Side-chain swaps in a nanobody designed against a Wbl-type protein

The target, a 4Fe-4S Wbl-type domain-containing protein from Intrasporangiaceae: MGIGIDEFLEKRVRDDERLGREALAKMPTEDSRLLEASDGRVSATGWRILRDAALKREMIFSHDDYLELPADGRPPVVECVTCRELYPCQSLRIAVAVYADHPTYNPAWRPFEPDTRAD

The starting nanobody: QVQLQESGGGLVQAGDSLRLSCAASGRTDDIKRFGWFRQAPGKEREFVAGITVLFGYTHYADFVKGRFTISRDNVKNTVYLQMNSLKPEDTAVYYCAAAETSYRPRGAEYYDYWGQGTQVTVSS

Backbone model:
Amino acid sequence: MGIGIDEFLEKRVRDDERLGREALAKMPTEDSRLLEASDGRVSATGWRILRDAALKREMIFSHDDYLELPADGRPPVVECVTCRELYPCQSLRIAVAVYADHPTYNPAWRPFEPDTRAD
Amino acid sequence: QVQLQESGGGLVQAGDSLRLSCAASGRTDDIKRFGWFRQAPGKEREFVAGITVLFGYTHYADFVKGRFTISRDNVKNTVYLQMNSLKPEDTAVYYCAAAETSYRPRGAEYYDYWGQGTQVTVSS
Repeated sequence: MGIGIDEFLEKRVRDDERLGREALAKMPTEDSRLLEASDGRVSATGWRILRDAALKREMIFSHDDYLELPADGRPPVVECVTCRELYPCQSLRIAVAVYADHPTYNPAWRPFEPDTRAD
Repeated sequence: QVQLQESGGGLVQAGDSLRLSCAASGRTDDIKRFGWFRQAPGKEREFVAGITVLFGYTHYADFVKGRFTISRDNVKNTVYLQMNSLKPEDTAVYYCAAAETSYRPRGAEYYDYWGQGTQVTVSS
């Protein structure tokens, strides 16, 4: 009865957004041109954190669960609306795995392994 | 606090087009996505379309089949639903909704703010 993988990822993204905003607030403010430096590295800390968080929000939105009601009377199946895989899909599992060291991460969310037959 | 106001509903004939608008006002900085829902008499409110604020990615319900398009004007802070090739089955009250979360865009219970709705009636 723990939280869903999507709610977990939403919470971790909010944590990252807070960190990204804090990092931006610590940058030297007297020269905002550092964000546009010619070598392209100005936004590495705060801006990178926020842009990576935005990517994860789009994955939460895009890889939503969908209850499939088979016409033949079989039990309902929960699938990813985009991937048509059993929910949570591999893409969502991979995105969440970057937070696998968080205390509330559920090991059942581990990405599927490549097809291996070794014991 | 966020206020949503729909407009553009009305009575049209089958095959016609209609464009709904949803103006968002108030403290909108934390809104992550918008959605359109509809509710026909005797039926539950159902998802029509959703759009994200940051990159404008969209979802559509299967019944839309390319007939409806959701879009957003960042400058006006307004969300649109362009409805083409309308059918009598599209007759419903259409609601705009907004959420401060990104997950479960199809679930009405996961939206934080709702408009009052606008009636769309499609006669045969």

The site was largely helical and acidic. It included target D6, E7, E10, E58, D64 and D65, the basic R14 and R57, and the nonpolar A54, I60 and F61. All three nanobody CDR loops touched it. Residues are numbered sequentially along each chain, not by an antibody scheme. Every structure and outcome here was computed, and none was measured in a laboratory. Each design was built on and compared with the baseline, the best design up to that point.

The first design swapped R33T in CDR1, where the arginine had rested against target F61. It was far less likely to bind, by the model, and no reliable complex emerged. Threonine may have been too short to cover the ring in this setting, though no contacts were available to check.

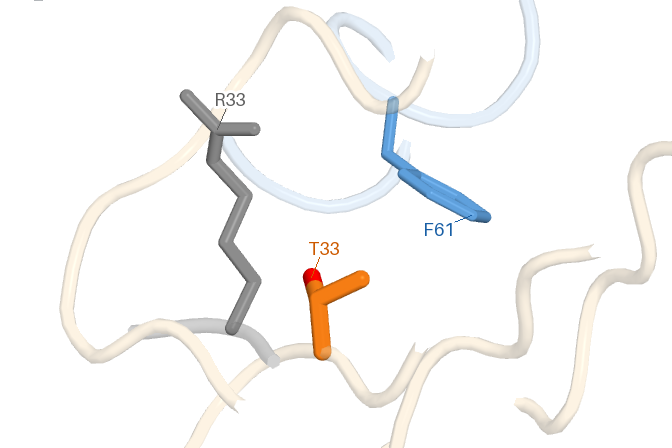
R33T near target F61, with the old side chain gray, the new one orange and target residues blue. These views use one predicted model apiece and draw its polar contacts as dashes; the description keeps to bonds found in a majority of the models.

G107R replaced a CDR3 glycine that had no lasting contact with the target. Predicted binding improved. The arginine formed a salt bridge with target D65, probably turning an idle position into a useful partner for the acidic surface. This design became the baseline.

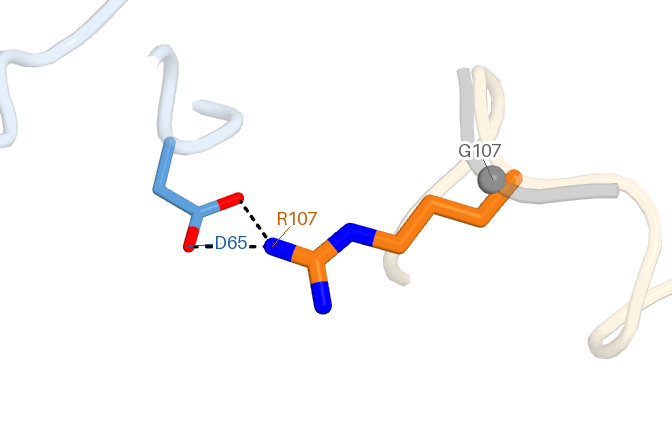
G107R with target D65.

Next door, R106F replaced an arginine that hydrogen-bonded to the backbone of target D65 and lay against Y66. The modelled interaction got much weaker. Phenylalanine touched target V81 instead. Its ring has neither charge nor a hydrogen-bond donor, which likely made it a poor match for this acidic stretch.

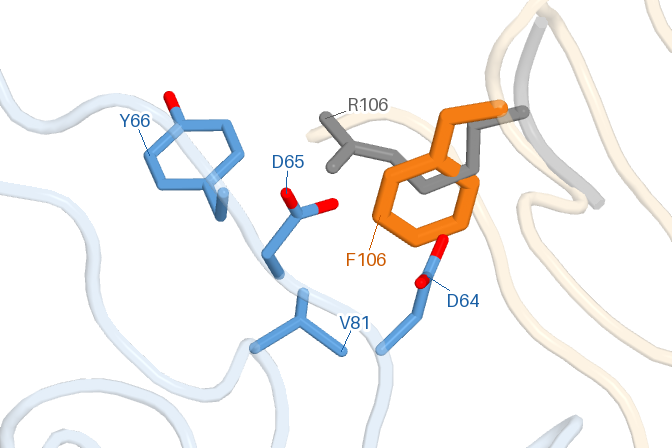
R106F with target D64, D65, Y66 and V81.

In CDR2, Y57T exchanged a tyrosine that leaned on target E58 and F61. Predicted binding was stronger, and the swap joined the baseline. Threonine kept the F61 contact and added a hydrogen bond to E58, suggesting that a hydroxyl close to the backbone was better placed to meet the carboxylate.

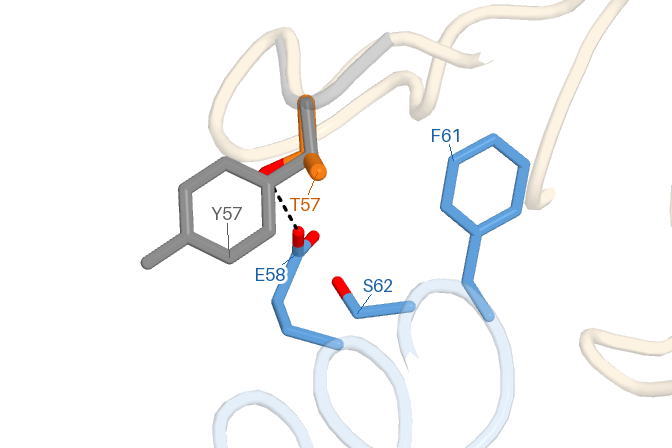
Y57T with target E58, F61 and S62.

R33K put lysine in place of the arginine lying on target F61. Predicted binding was essentially unchanged, so the baseline stayed. Lysine also touched F61, and binder F55 gained a backbone hydrogen bond to target E58. The guanidinium group of arginine was apparently dispensable.

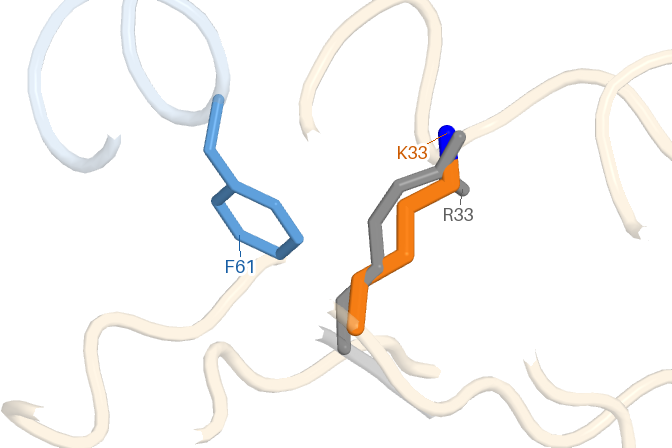
R33K with target F61.

The next design combined T52F, Y103N, R104K and P105D. Binder T52 had hydrogen-bonded to target E58 and touched F61, Y103 had covered D6, E7 and E10, R104 had paired with D6, and P105 had sat against F61 and D64. The set was expected to hurt binding badly and was dropped. The model found no dependable placement for it. An aspartate near target D64 could have been repelled, but no single swap could be blamed.

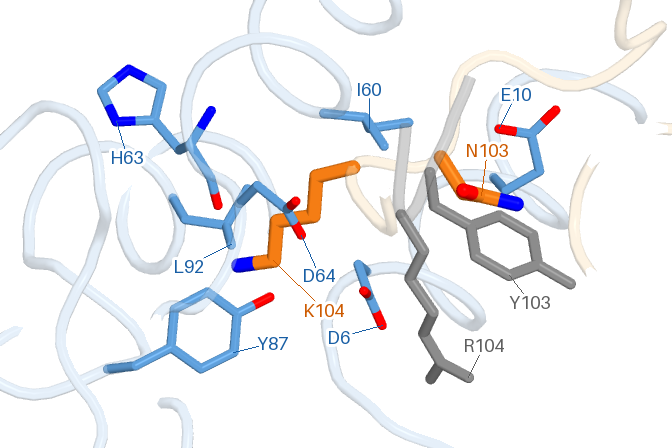
R104K and Y103N laid onto the earlier design's pose, near target D6, E10, I60 and D64.

S102P altered a CDR3 serine that hydrogen-bonded to target R57, touched I60 and made a backbone hydrogen bond to E10. Predicted binding was sharply reduced, with no credible complex, and serine stayed. Proline lacks both the hydroxyl and the backbone NH and restricts the loop, so it may have disrupted both bonds.

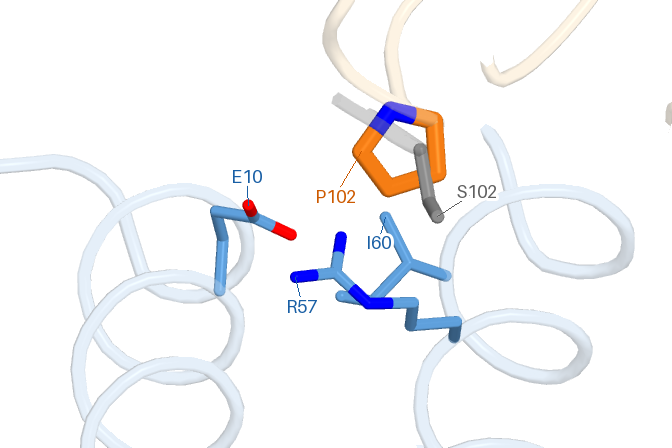
S102P with target E10, R57 and I60.

P105Y replaced the CDR3 proline that lay against target F61 and D64. The modelled interaction weakened greatly, and the swap was discarded. Tyrosine kept both contacts, and it and binder R104 gained backbone hydrogen bonds to D64. Binder R106 also touched target Y66, but H59 lost its bond to the F61 backbone. These changes did not clearly explain so large a drop; proline's compact, rigid ring may have supported the loop's shape.

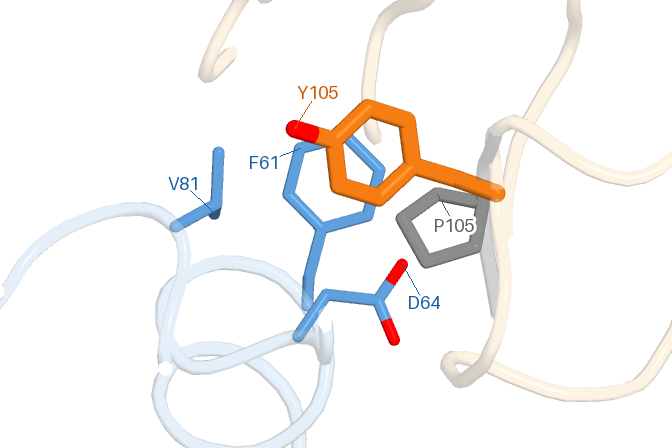
P105Y with target F61, D64 and V81.

Another design carried K32Y, R33T, T52S and Y103L. Binder K32 had lain against the like-charged target R57, R33 against F61, T52 against E58 and F61, and Y103 across D6, E7 and E10. This design was more likely to bind, by the model, and became the baseline.

Y32 kept the contact with target R57 without the charge repulsion, S52 retained the hydrogen bond to E58, and L103 additionally reached I60. Binder L54 now touched target R57, and T101 traded packing on E10 for a hydrogen bond. Charge relief and extra nonpolar contact were plausible contributors, although neither was isolated. T33 touched target F61, so the earlier loss with R33T evidently depended on the surrounding sequence.

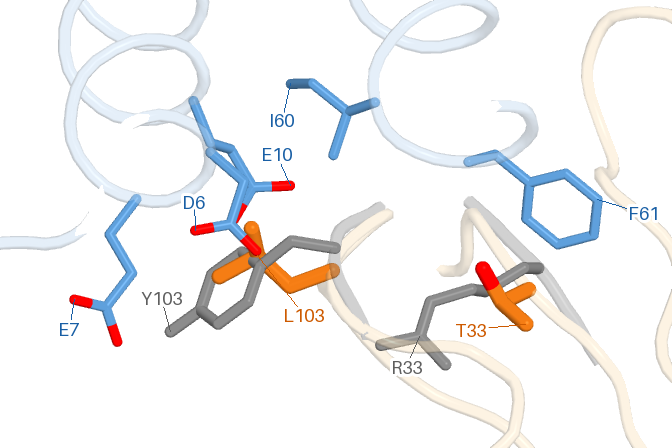
Y103L and R33T with target D6, E7, E10, I60 and F61.

L103R then replaced the leucine spanning target D6, E7, E10 and I60. Predicted binding held about level, and leucine was retained. Arginine preserved those contacts and added a salt bridge to D6. That aspartate already paired with binder R104, so another positive partner may have offered little.

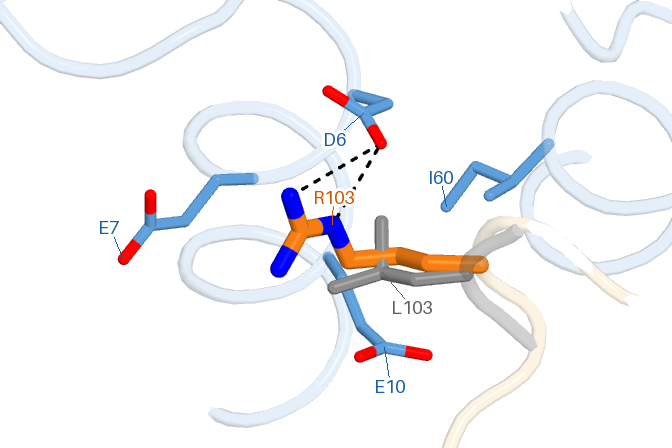
L103R with target D6, E7, E10 and I60.

S52D, F55L, L103I and R104W were made together. Binder S52 had hydrogen-bonded to target E58, F55 had rested on A54 and E58, L103 had spanned D6, E7, E10 and I60, and R104 had paired with D6. Predicted binding was far weaker, and the baseline stood. No trustworthy complex was obtained. Placing aspartate beside target E58 was one possible cause, inseparable from the other swaps.

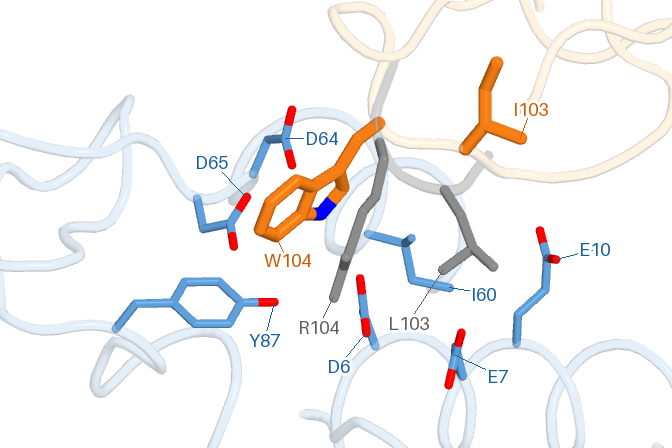
R104W and L103I laid onto the earlier design's pose, near target D6, E7, E10 and I60.

The following design combined T33V, F34Y, T57S and R104G. Both binder threonines had touched target F61, with T57 also bonding to E58; F34 had no persistent contact, and R104 held its salt bridge to D6. Together the swaps made no appreciable difference to predicted binding and were not kept. V33 and S57 preserved their predecessors' contacts, Y34 made no steady one, and G104 only grazed target D64. The D6 salt bridge therefore seemed expendable, at least in this combination.

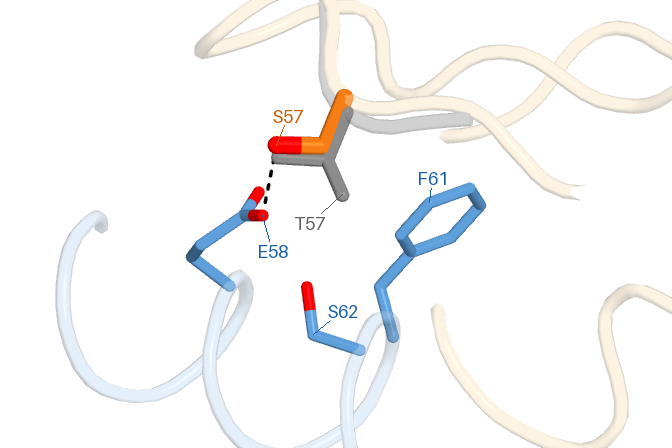
T57S with target E58, F61 and S62.

S102L replaced the serine that bonded to target E10 and R57 and touched I60. The swap was expected to hurt binding and was set aside. Leucine touched R57 and F61 but made neither hydrogen bond. Binder L103 lost target I60, and R106 lost its salt bridge to D64 and its bond to the D65 backbone. Binder F55 and T57 gained backbone bonds to target E58, and T57 reached S62, apparently too little to offset a CDR3 displaced by the larger side chain.

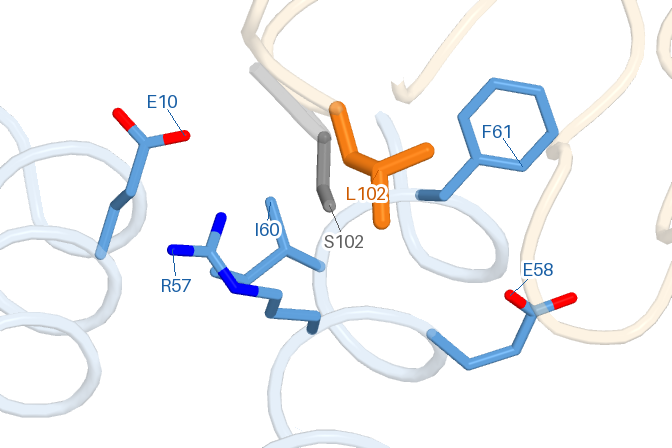
S102L with target E10, R57, E58, I60 and F61.

Y32N shortened the CDR1 side chain resting on target R57. Predicted binding was reduced, so tyrosine stayed. Asparagine still touched R57, but binder E100 lost its backbone hydrogen bond to target R14. An aromatic ring may have offered the arginine a better surface while steadying the neighbouring loop.

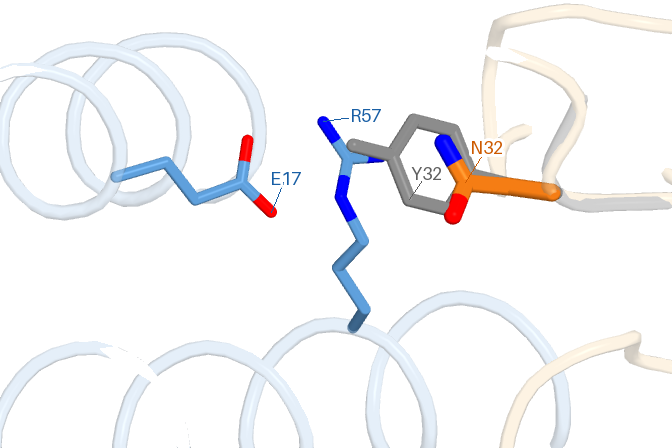
Y32N with target E17 and R57.

S52F, L54V, T57S and S102T formed another design. Binder S52 and T57 had each bonded to target E58 and touched F61, L54 had lain on A54 and R57, and S102 had bonded to E10 and R57. The design was about as likely to bind as the baseline, by the model, and did not replace it.

F52 gave up the hydrogen bond but lay against target R57, E58 and F61, while V54 only brushed A54. S57 kept its bond to E58, T102 bonded to E10 and the backbone of target R57, and binder Y32 gained a bond to target E17. Gains and losses may have cancelled. Phenylalanine at 52 could evidently be accommodated in this company.

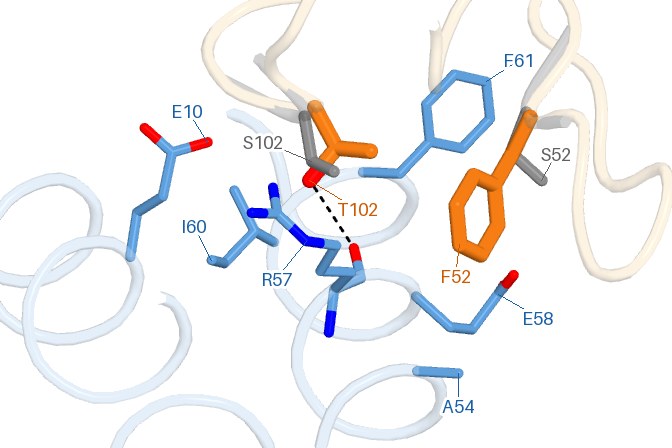
S102T and S52F with target E10, A54, R57, E58, I60 and F61.

The best design overall carried K32Y, R33T, T52S, Y57T, Y103L and G107R. It had a confidently modelled interface and much stronger predicted binding than the start.

Its sequence: QVQLQESGGGLVQAGDSLRLSCAASGRTDDIYTFGWFRQAPGKEREFVAGISVLFGTTHYADFVKGRFTISRDNVKNTVYLQMNSLKPEDTAVYYCAAAETSLRPRRAEYYDYWGQGTQVTVSS

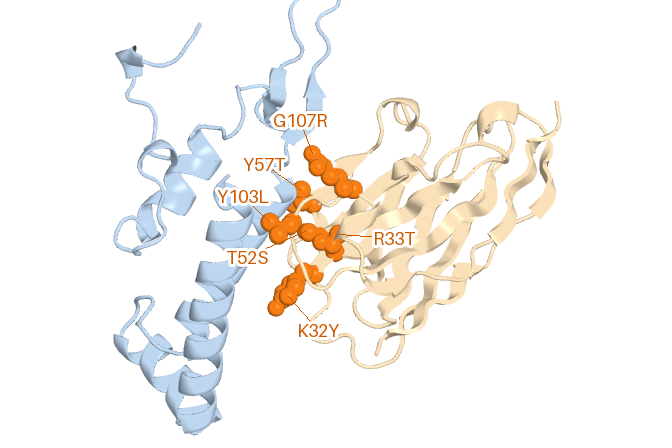
The final complex, with the target pale blue, the binder pale orange and side chains that differ from the start as orange spheres.

Against this target, the predictions favor arginines at binder 106 and 107 facing target D64 and D65, and proline at 105 against F61. They favor a small hydroxyl residue at binder 102, bonding to target E10 and R57, and another at binder 57, bonding to E58. Tyrosine is preferred to asparagine at binder 32, beside target R57. Leucine or arginine suits binder 103, which reaches target I60. Binder S52, L54, F55 and H59 complete the modelled contact along target A54 to S62. Positions 33, 52 and 104 appear more adaptable, although their tolerance may depend on accompanying swaps.

The predictions argue against proline or leucine at binder 102, tyrosine at 105, phenylalanine at 106, and shortening R33 to threonine on its own in the starting sequence. Aspartates at 52 or 105, beside target carboxylates, also look risky, though they were tried only in combinations.